# Substitutions in a minibinder for a phage gp6-like head-tail connector protein

The target, a phage gp6-like head-tail connector protein: MLLPVILEKPTTLAVSLEDTKKHLDVFGFNDDDNQITDIIQAATQNLEKTLNLTLNKTKFFQYFKTFENVLRLSIFPIINIEKITYRNENNEEQTLDKNSYQLIETINGSYVCVKGHRPKTNNEIDAIKIFFYGGYEGDDIPPSLKAAMLLHIGSLYEHREDLSNTKPISTDAYNALIWPYRRPKV

The starting minibinder, 69 residues long: SIYIKNAKGYKKMNREEAIKEIEKVLKEAEESGNNPSEAKIIVATLMGMDPEKDFTKEEIKKLLKILKQ

Modelled complex:
Amino acid sequence: MLLPVILEKPTTLAVSLEDTKKHLDVFGFNDDDNQITDIIQAATQNLEKTLNLTLNKTKFFQYFKTFENVLRLSIFPIINIEKITYRNENNEEQTLDKNSYQLIETINGSYVCVKGHRPKTNNEIDAIKIFFYGGYEGDDIPPSLKAAMLLHIGSLYEHREDLSNTKPISTDAYNALIWPYRRPKV
Amino acid sequence: SIYIKNAKGYKKMNREEAIKEIEKVLKEAEESGNNPSEAKIIVATLMGMDPEKDFTKEEIKKLLKILKQ
Repeated sequence: MLLPVILEKPTTLAVSLEDTKKHLDVFGFNDDDNQITDIIQAATQNLEKTLNLTLNKTKFFQYFKTFENVLRLSIFPIINIEKITYRNENNEEQTLDKNSYQLIETINGSYVCVKGHRPKTNNEIDAIKIFFYGGYEGDDIPPSLKAAMLLHIGSLYEHREDLSNTKPISTDAYNALIWPYRRPKV
Repeated sequence: SIYIKNAKGYKKMNREEAIKEIEKVLKEAEESGNNPSEAKIIVATLMGMDPEKDFTKEEIKKLLKILKQ
């Protein structure tokens, strides 16, 4: 299985700088804005790794060899599939009709399957590209995950002068906020 | 919960709706010769199995019968 490739990185923060500053009670104070931005990014990446999910809307593609089985995307959640391309038996690039496939999201992951006739590919490990958006649209990030990030950001900001002693956030409140979004690893 | 996203939109299914969808897809596959990949994903999810495993159409039907008991 080839790892997904980032095509377009997110341009916005999962929790806005303005909302974060209100939470930290530093609204109207701009001297720490760069440091707070770095802290937001750190808390976001930590939560993404903890839950094995994408928070900010990001564009990816992922390689597959054939359409003979269902195609599991390594990213969760999936917003939509932009397009699917493949190389046929003559090494010519083709694009699947959008009505010929569907995305099915389950607790086990997100799967793409072709409805009806399955095209043949050149059977190379990179024959198929699925282009998709992962993460959450705009303000659709669950409020409990935003609250968990703000809790973590608050801790990092409070101890910003002692950053040489970096510990993972692990409190009962943080864990309770993120617990509903854990997925079984099968 | 199981979610289907396609060009027509978004659909969330509970267990009873998922069973009906499996039956619909299997019937369509028999009539048209299409492969029942959607039914495989739904059945495997409800049974706690890996959707990427090889399942025959006959195995999907057997598992569906168990789900309806």

The site centres on the target's strands and neighbouring loops. The binder's first strand forms backbone hydrogen bonds with target Leu103 and Glu105, while its second helix lies across a largely hydrophobic patch of target Val70, Ile104, Tyr111 and Cys113. Binder loops reach target Gly116 and Arg118, as well as target Asn69 and Arg72. All structures and binding changes here are computed for each variant, not measured.

## 1. N34D

Does N34D favour or disfavour binding to the target?

Prediction: It does neither. Binder Asn34 sits in a loop against target Gly116, and the similarly shaped aspartate keeps that contact. Its negative charge finds no evident partner, and the starting design remains the running best.

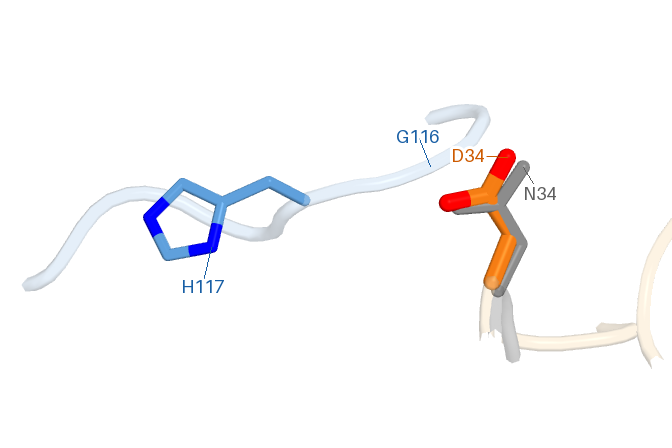
N34D beside target Gly116 and His117, with the old side chain in gray, the new one in orange and target residues in blue. In every panel, a dashed line is a polar contact in that particular model; some don't hold up in repeat predictions, and the text doesn't count them.

## 2. E52S

I only have budget for candidates expected to improve binding. Does E52S qualify?

Prediction: It doesn't; binding goes down. Binder Glu52, in a loop, rests against target Arg72 and hydrogen-bonds through its backbone to target Asn69. The candidate cannot be placed reliably on the target and is dropped. Serine may lack the reach and negative charge that suit an arginine neighbour.

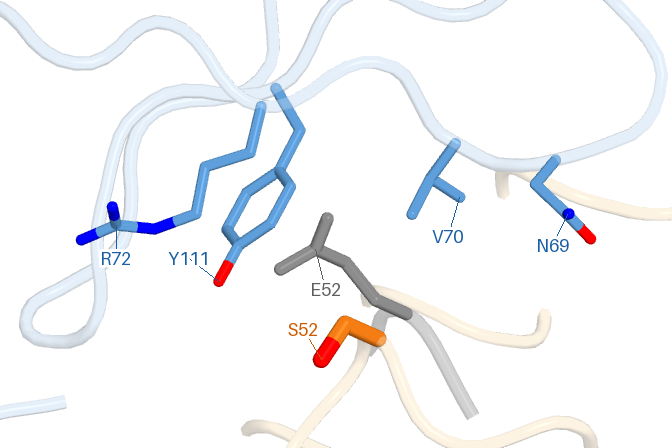
E52S with target Asn69, Val70, Arg72 and Tyr111.

## 3. A7S and S37L

Is binding impaired by A7S together with S37L?

Prediction: Yes, severely. Binder Ala7, in a loop, only grazes target Lys98 and Asn99, whereas binder Ser37, in the second helix, touches target Cys113 and hydrogen-bonds to target Arg118. No dependable bound arrangement emerges after the change. Leucine cannot make that side-chain bond and may crowd the site, but neither substitution is tested alone. Both are discarded.

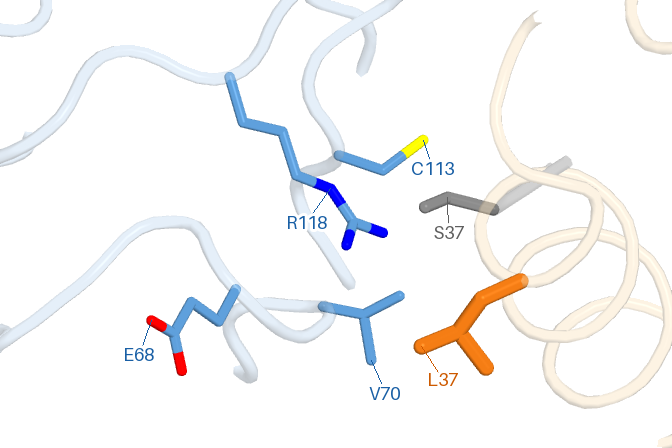
S37L laid onto the earlier design's pose, near target Glu68, Val70, Cys113 and Arg118.

## 4. P51K

Does P51K make the binder–target association less stable?

Prediction: Yes, much less stable. Binder Pro51 lies against target Tyr111, a common pairing of proline with an aromatic ring. With lysine, the binder's placement becomes uncertain. A flexible, charged side chain plausibly sacrifices both the ring contact and the stiffness of this loop, so proline stays.

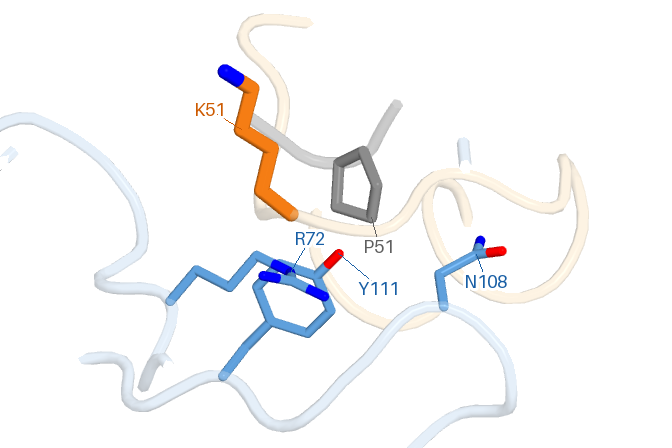
P51K overlaid on the earlier design's pose, with target Arg72, Asn108 and Tyr111.

## 5. Y3Q and P51N

Does the candidate with Y3Q and P51N retain less affinity than the running best?

Prediction: Yes, it retains less. Binder Tyr3, in the first strand, pairs with target Glu105 through backbone atoms that glutamine also has. Removing the binder's Pro51 ring from target Tyr111 is therefore a reasonable suspect. However, the candidate has no trustworthy bound structure, and the effects cannot be separated. Neither substitution is kept.

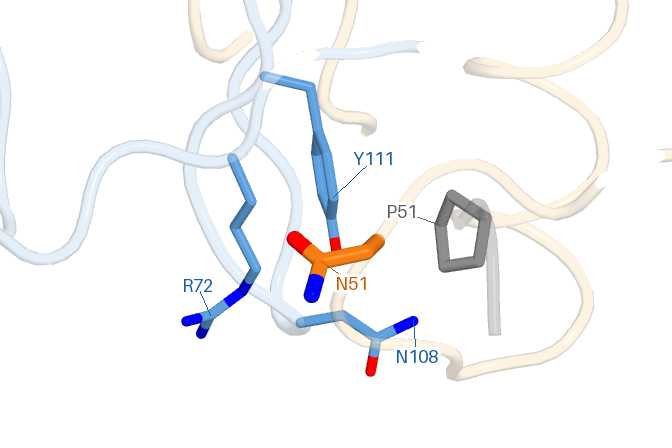
P51N laid onto the earlier design's pose, beside target Arg72, Asn108 and Tyr111.

## 6. I2K

Is binding to the target favoured or disfavoured by I2K?

Prediction: It is strongly disfavoured. Binder Ile2 only brushes target Ile104 and Glu105, and the lysine candidate has no reliable placement, so contacts do not explain the size of the loss. Isoleucine may support the binder's fold or hold its first strand in shape for pairing. It is retained.

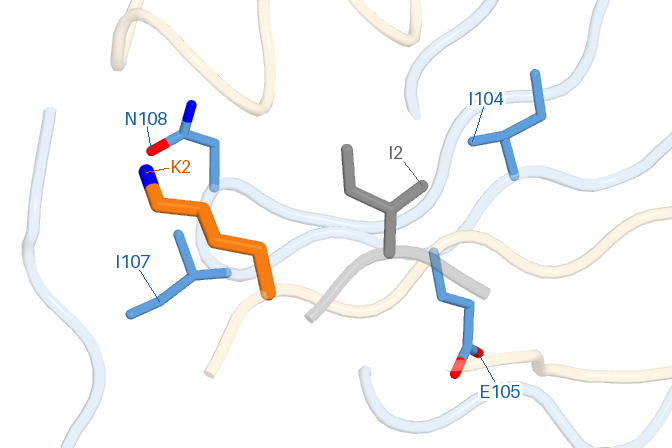
I2K overlaid on the earlier design's pose, near target Ile104, Glu105, Ile107 and Asn108.

## 7. S37D

If only candidates with better predicted binding are worth making, does S37D qualify?

Prediction: It qualifies; binding goes up greatly. In the binder's second helix, Ser37 hydrogen-bonds to target Arg118, while Asp37 forms a salt bridge with it. Aspartate also keeps the contact with target Cys113 and reaches target Val70. A short acid appears to supply a complementary charge without excess bulk. This candidate becomes the running best.

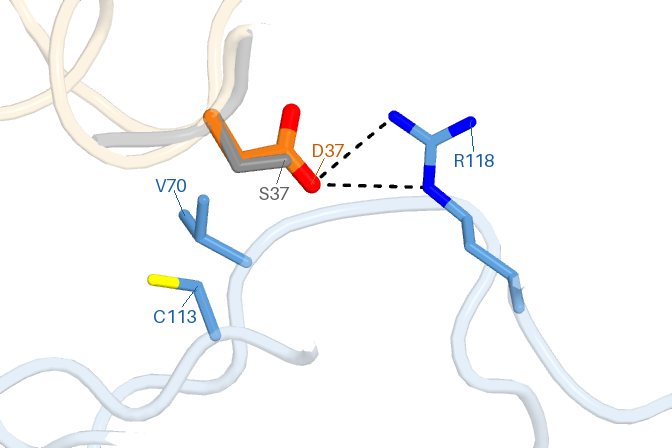
S37D with target Val70, Cys113 and Arg118.

## 8. N6E and E52D

Do N6E and E52D together impair binding?

Prediction: Yes, by a large margin. In the running best, the binder's strand residue Asn6 meets target Gln102, and its loop residue Glu52 meets target Asn69 and Arg72. The candidate's own contacts are too uncertain to read. Added charge on the strand, a shorter acid in the loop or both could be responsible, and neither change is carried forward.

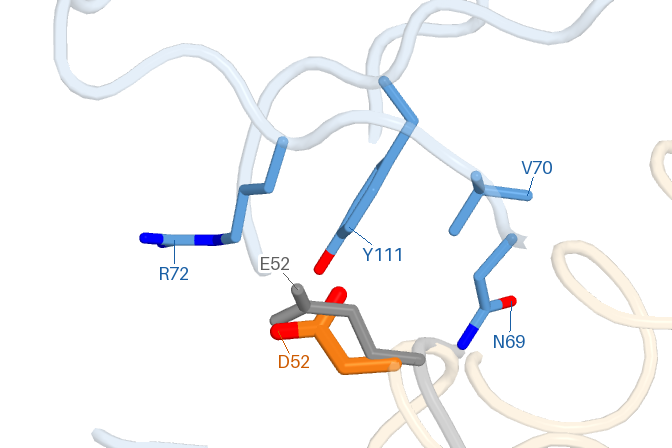
E52D among target Asn69, Val70, Arg72 and Tyr111.

## 9. E38S and I41V

Does combining E38S with I41V make the association less stable?

Prediction: No, it becomes far more stable. Both substitutions shrink side chains on the binder's second helix. Ser38 keeps the glutamate's hydrogen bond to target Gln102 and contact with target Ile104, and now touches target Cys113. Binder Val41 gives up that cysteine but still covers target Val70, Ile104 and Tyr111.

Elsewhere, binder Ile4 gains contact with target Ile104, and binder Glu52 with target Tyr111. This suggests that the smaller pair lets the whole binder settle more closely. Both join S37D in the running best.

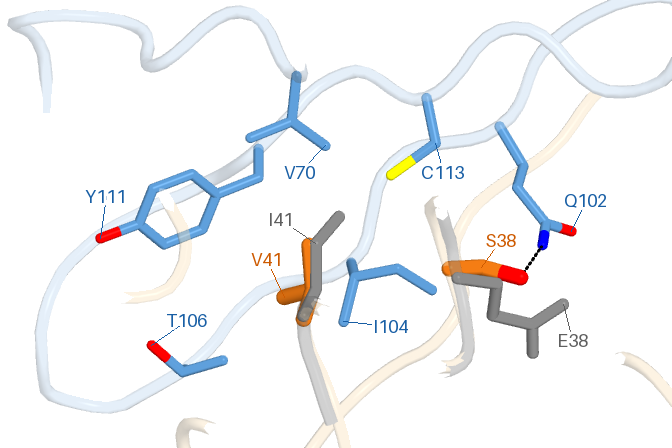
E38S and I41V facing target Val70, Gln102, Ile104, Thr106, Tyr111 and Cys113.

## 10. V41I

Does the V41I candidate hold less affinity for the target than the running best?

Prediction: Yes, it holds less. Restoring isoleucine to the helix regains the contact with target Cys113, but binder Ser38 loses its bond to target Gln102, and binder Ile4 and Ser38 both lose touch with target Ile104. The extra methyl group may prop the surfaces apart. Valine thus contributes in its own right, at least alongside binder Ser38, and is kept.

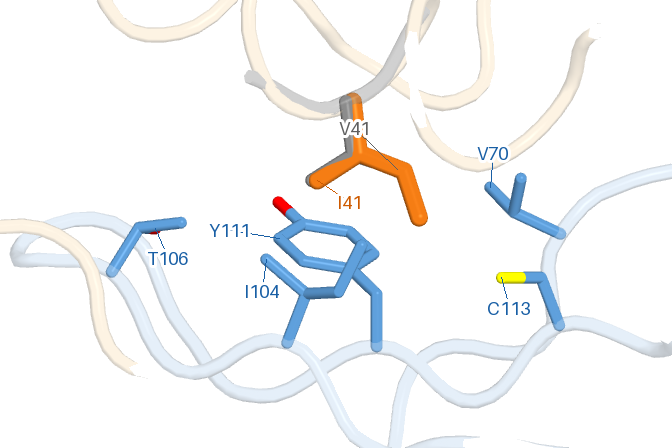
V41I with target Val70, Ile104, Thr106, Tyr111 and Cys113.

## 11. P51K

In the present running best, does P51K favour or disfavour binding?

Prediction: It disfavours binding heavily. As in candidate 4, replacing the binder's loop proline at target Tyr111 leaves no convincing bound arrangement. The remodelled helix apparently cannot make up for the lost ring, so proline remains.

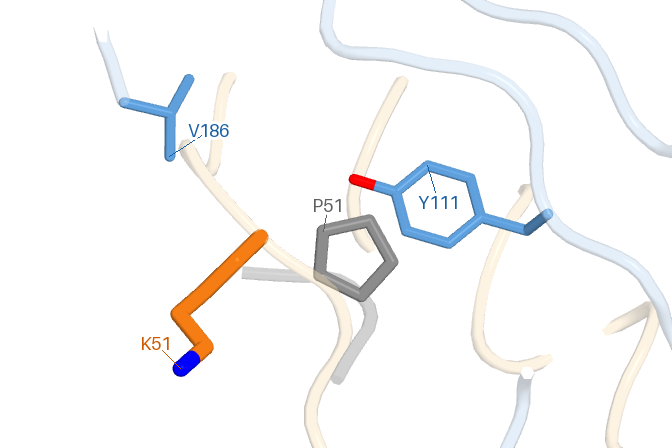
P51K laid onto the earlier design's pose, with target Tyr111 and Val186.

## 12. N34S

My budget covers only expected gains in binding. Does N34S make the cut?

Prediction: It doesn't; binding is essentially flat. Binder Asn34 rests on target Gly116, which the shorter serine scarcely reaches. Together with N34D, this suggests that the loop position tolerates different small polar residues and that the contact matters little. The running best is unchanged.

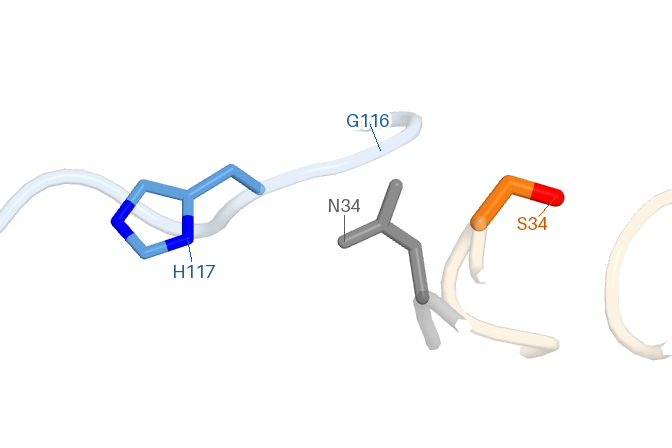
N34S next to target Gly116 and His117.

## 13. I66K

Is binding impaired by I66K?

Prediction: Not at all; it's enhanced. Binder position 66 lies in the third helix, where neither isoleucine nor lysine consistently touches the target, so contacts do not explain the gain. Lysine generally suits an exposed helix surface and might help the fold, though that is conjecture. I66K enters the running best.

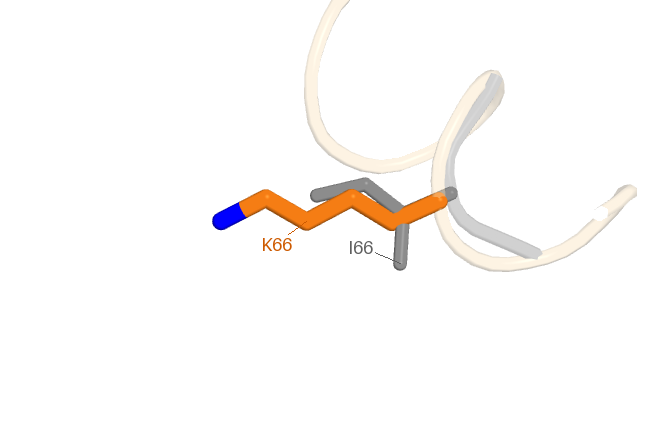
I66K, with no target residue close enough to be drawn.

## 14. S38K

Does S38K destabilise the association with the target?

Prediction: Yes, markedly. Like serine, lysine at binder position 38 hydrogen-bonds to target Gln102 and touches target Ile104. It now also leans on that glutamine but no longer meets target Cys113, and binder Ile4 parts from target Ile104. A long side chain on this helix probably hinders close seating even when the hydrogen bond survives. Serine stays.

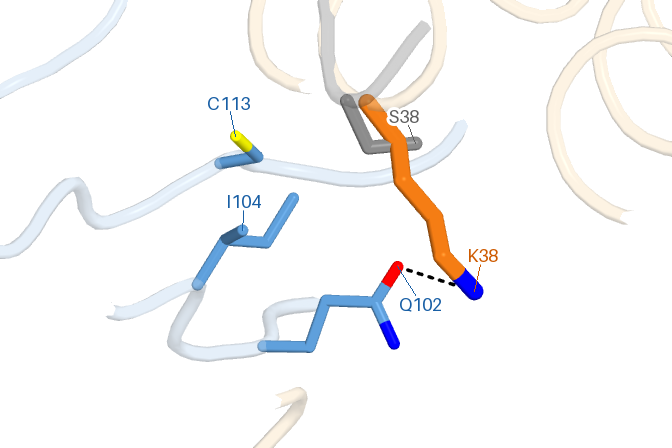
S38K with target Gln102, Ile104 and Cys113.

## 15. P36L

Does the P36L candidate retain less affinity than the running best?

Prediction: No, it retains about the same. Neither proline nor leucine at this binder loop position makes lasting contact with the target. Binder Ser38 loses its hydrogen bond to target Gln102 at no clear cost, hinting that its small size matters more than that bond. P36L is not adopted.

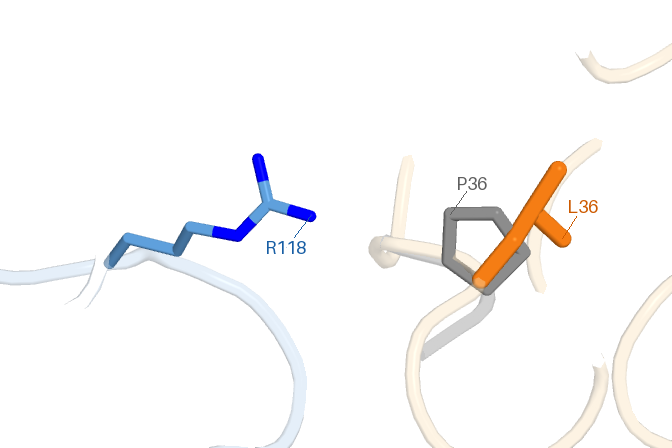
P36L near target Arg118.

## 16. N6F

Does N6F work for or against binding to the target?

Prediction: It works strongly against it. Binder Asn6, in the first strand, sits against target Gln102, whereas phenylalanine finds no stable contact with the target. The bond from binder Ser38 to that glutamine also disappears, although candidate 15 suggests this alone is tolerable. The bulky ring may fit poorly at this polar spot, and asparagine is retained.

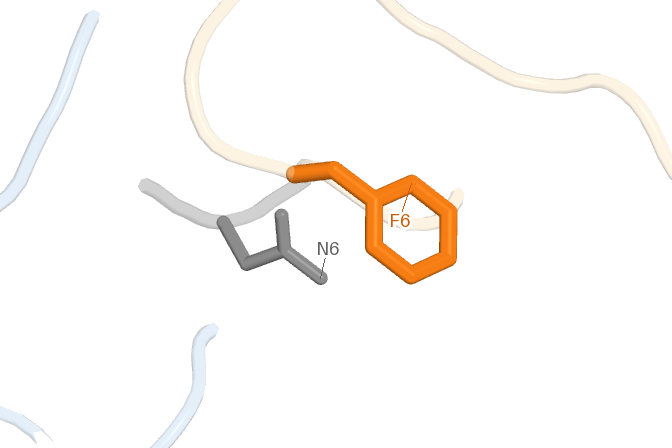
N6F with the old binder laid onto the new pose and no target residue close enough to be drawn.

## The resulting design

The best design overall carries S37D, E38S, I41V and I66K. It is predicted to bind far better than the starting design, and its interface is modelled with confidence.

Its sequence: SIYIKNAKGYKKMNREEAIKEIEKVLKEAEESGNNPDSAKVIVATLMGMDPEKDFTKEEIKKLLKKLKQ

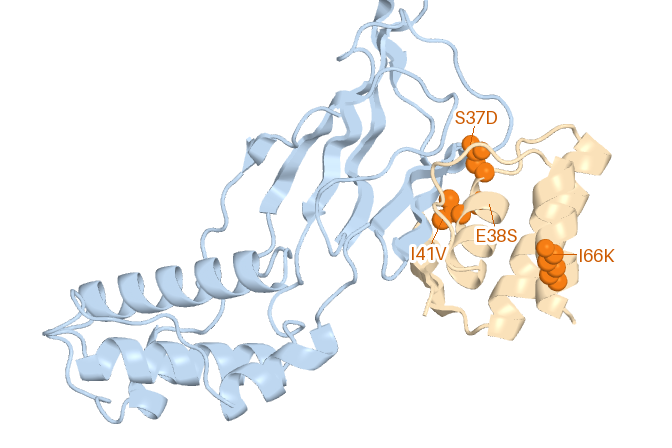
The whole final complex, with the target in pale blue, the binder in pale orange and side chains that differ from the start as orange spheres.

## What does this target want from a binder?

The predictions favour a helix with compact side chains lying across target Val70, Ile104, Tyr111 and Cys113. On the binder, that means a short acid at 37 to pair with target Arg118, a small polar residue at 38, and valine rather than isoleucine at 41.

The favoured design also pairs the backbone of binder Tyr3 and Lys5 with target Glu105 and Leu103, respectively, and the lysine adds a salt bridge to that glutamate. Binder Asn6 suits target Gln102, binder Pro51 presents a ring to target Tyr111, and binder Glu52 offers a long acidic side chain to target Arg72. The predictions also prefer binder Ile2 and Lys66, for reasons the contacts leave open.

They argue against lysine at binder positions 2, 38 and 51, phenylalanine at 6 and serine at 52. S37L, P51N, N6E and E52D are suspect too, but appear only in paired substitutions. Binder positions 34 and 36 accept the replacements tried with little change in predicted binding.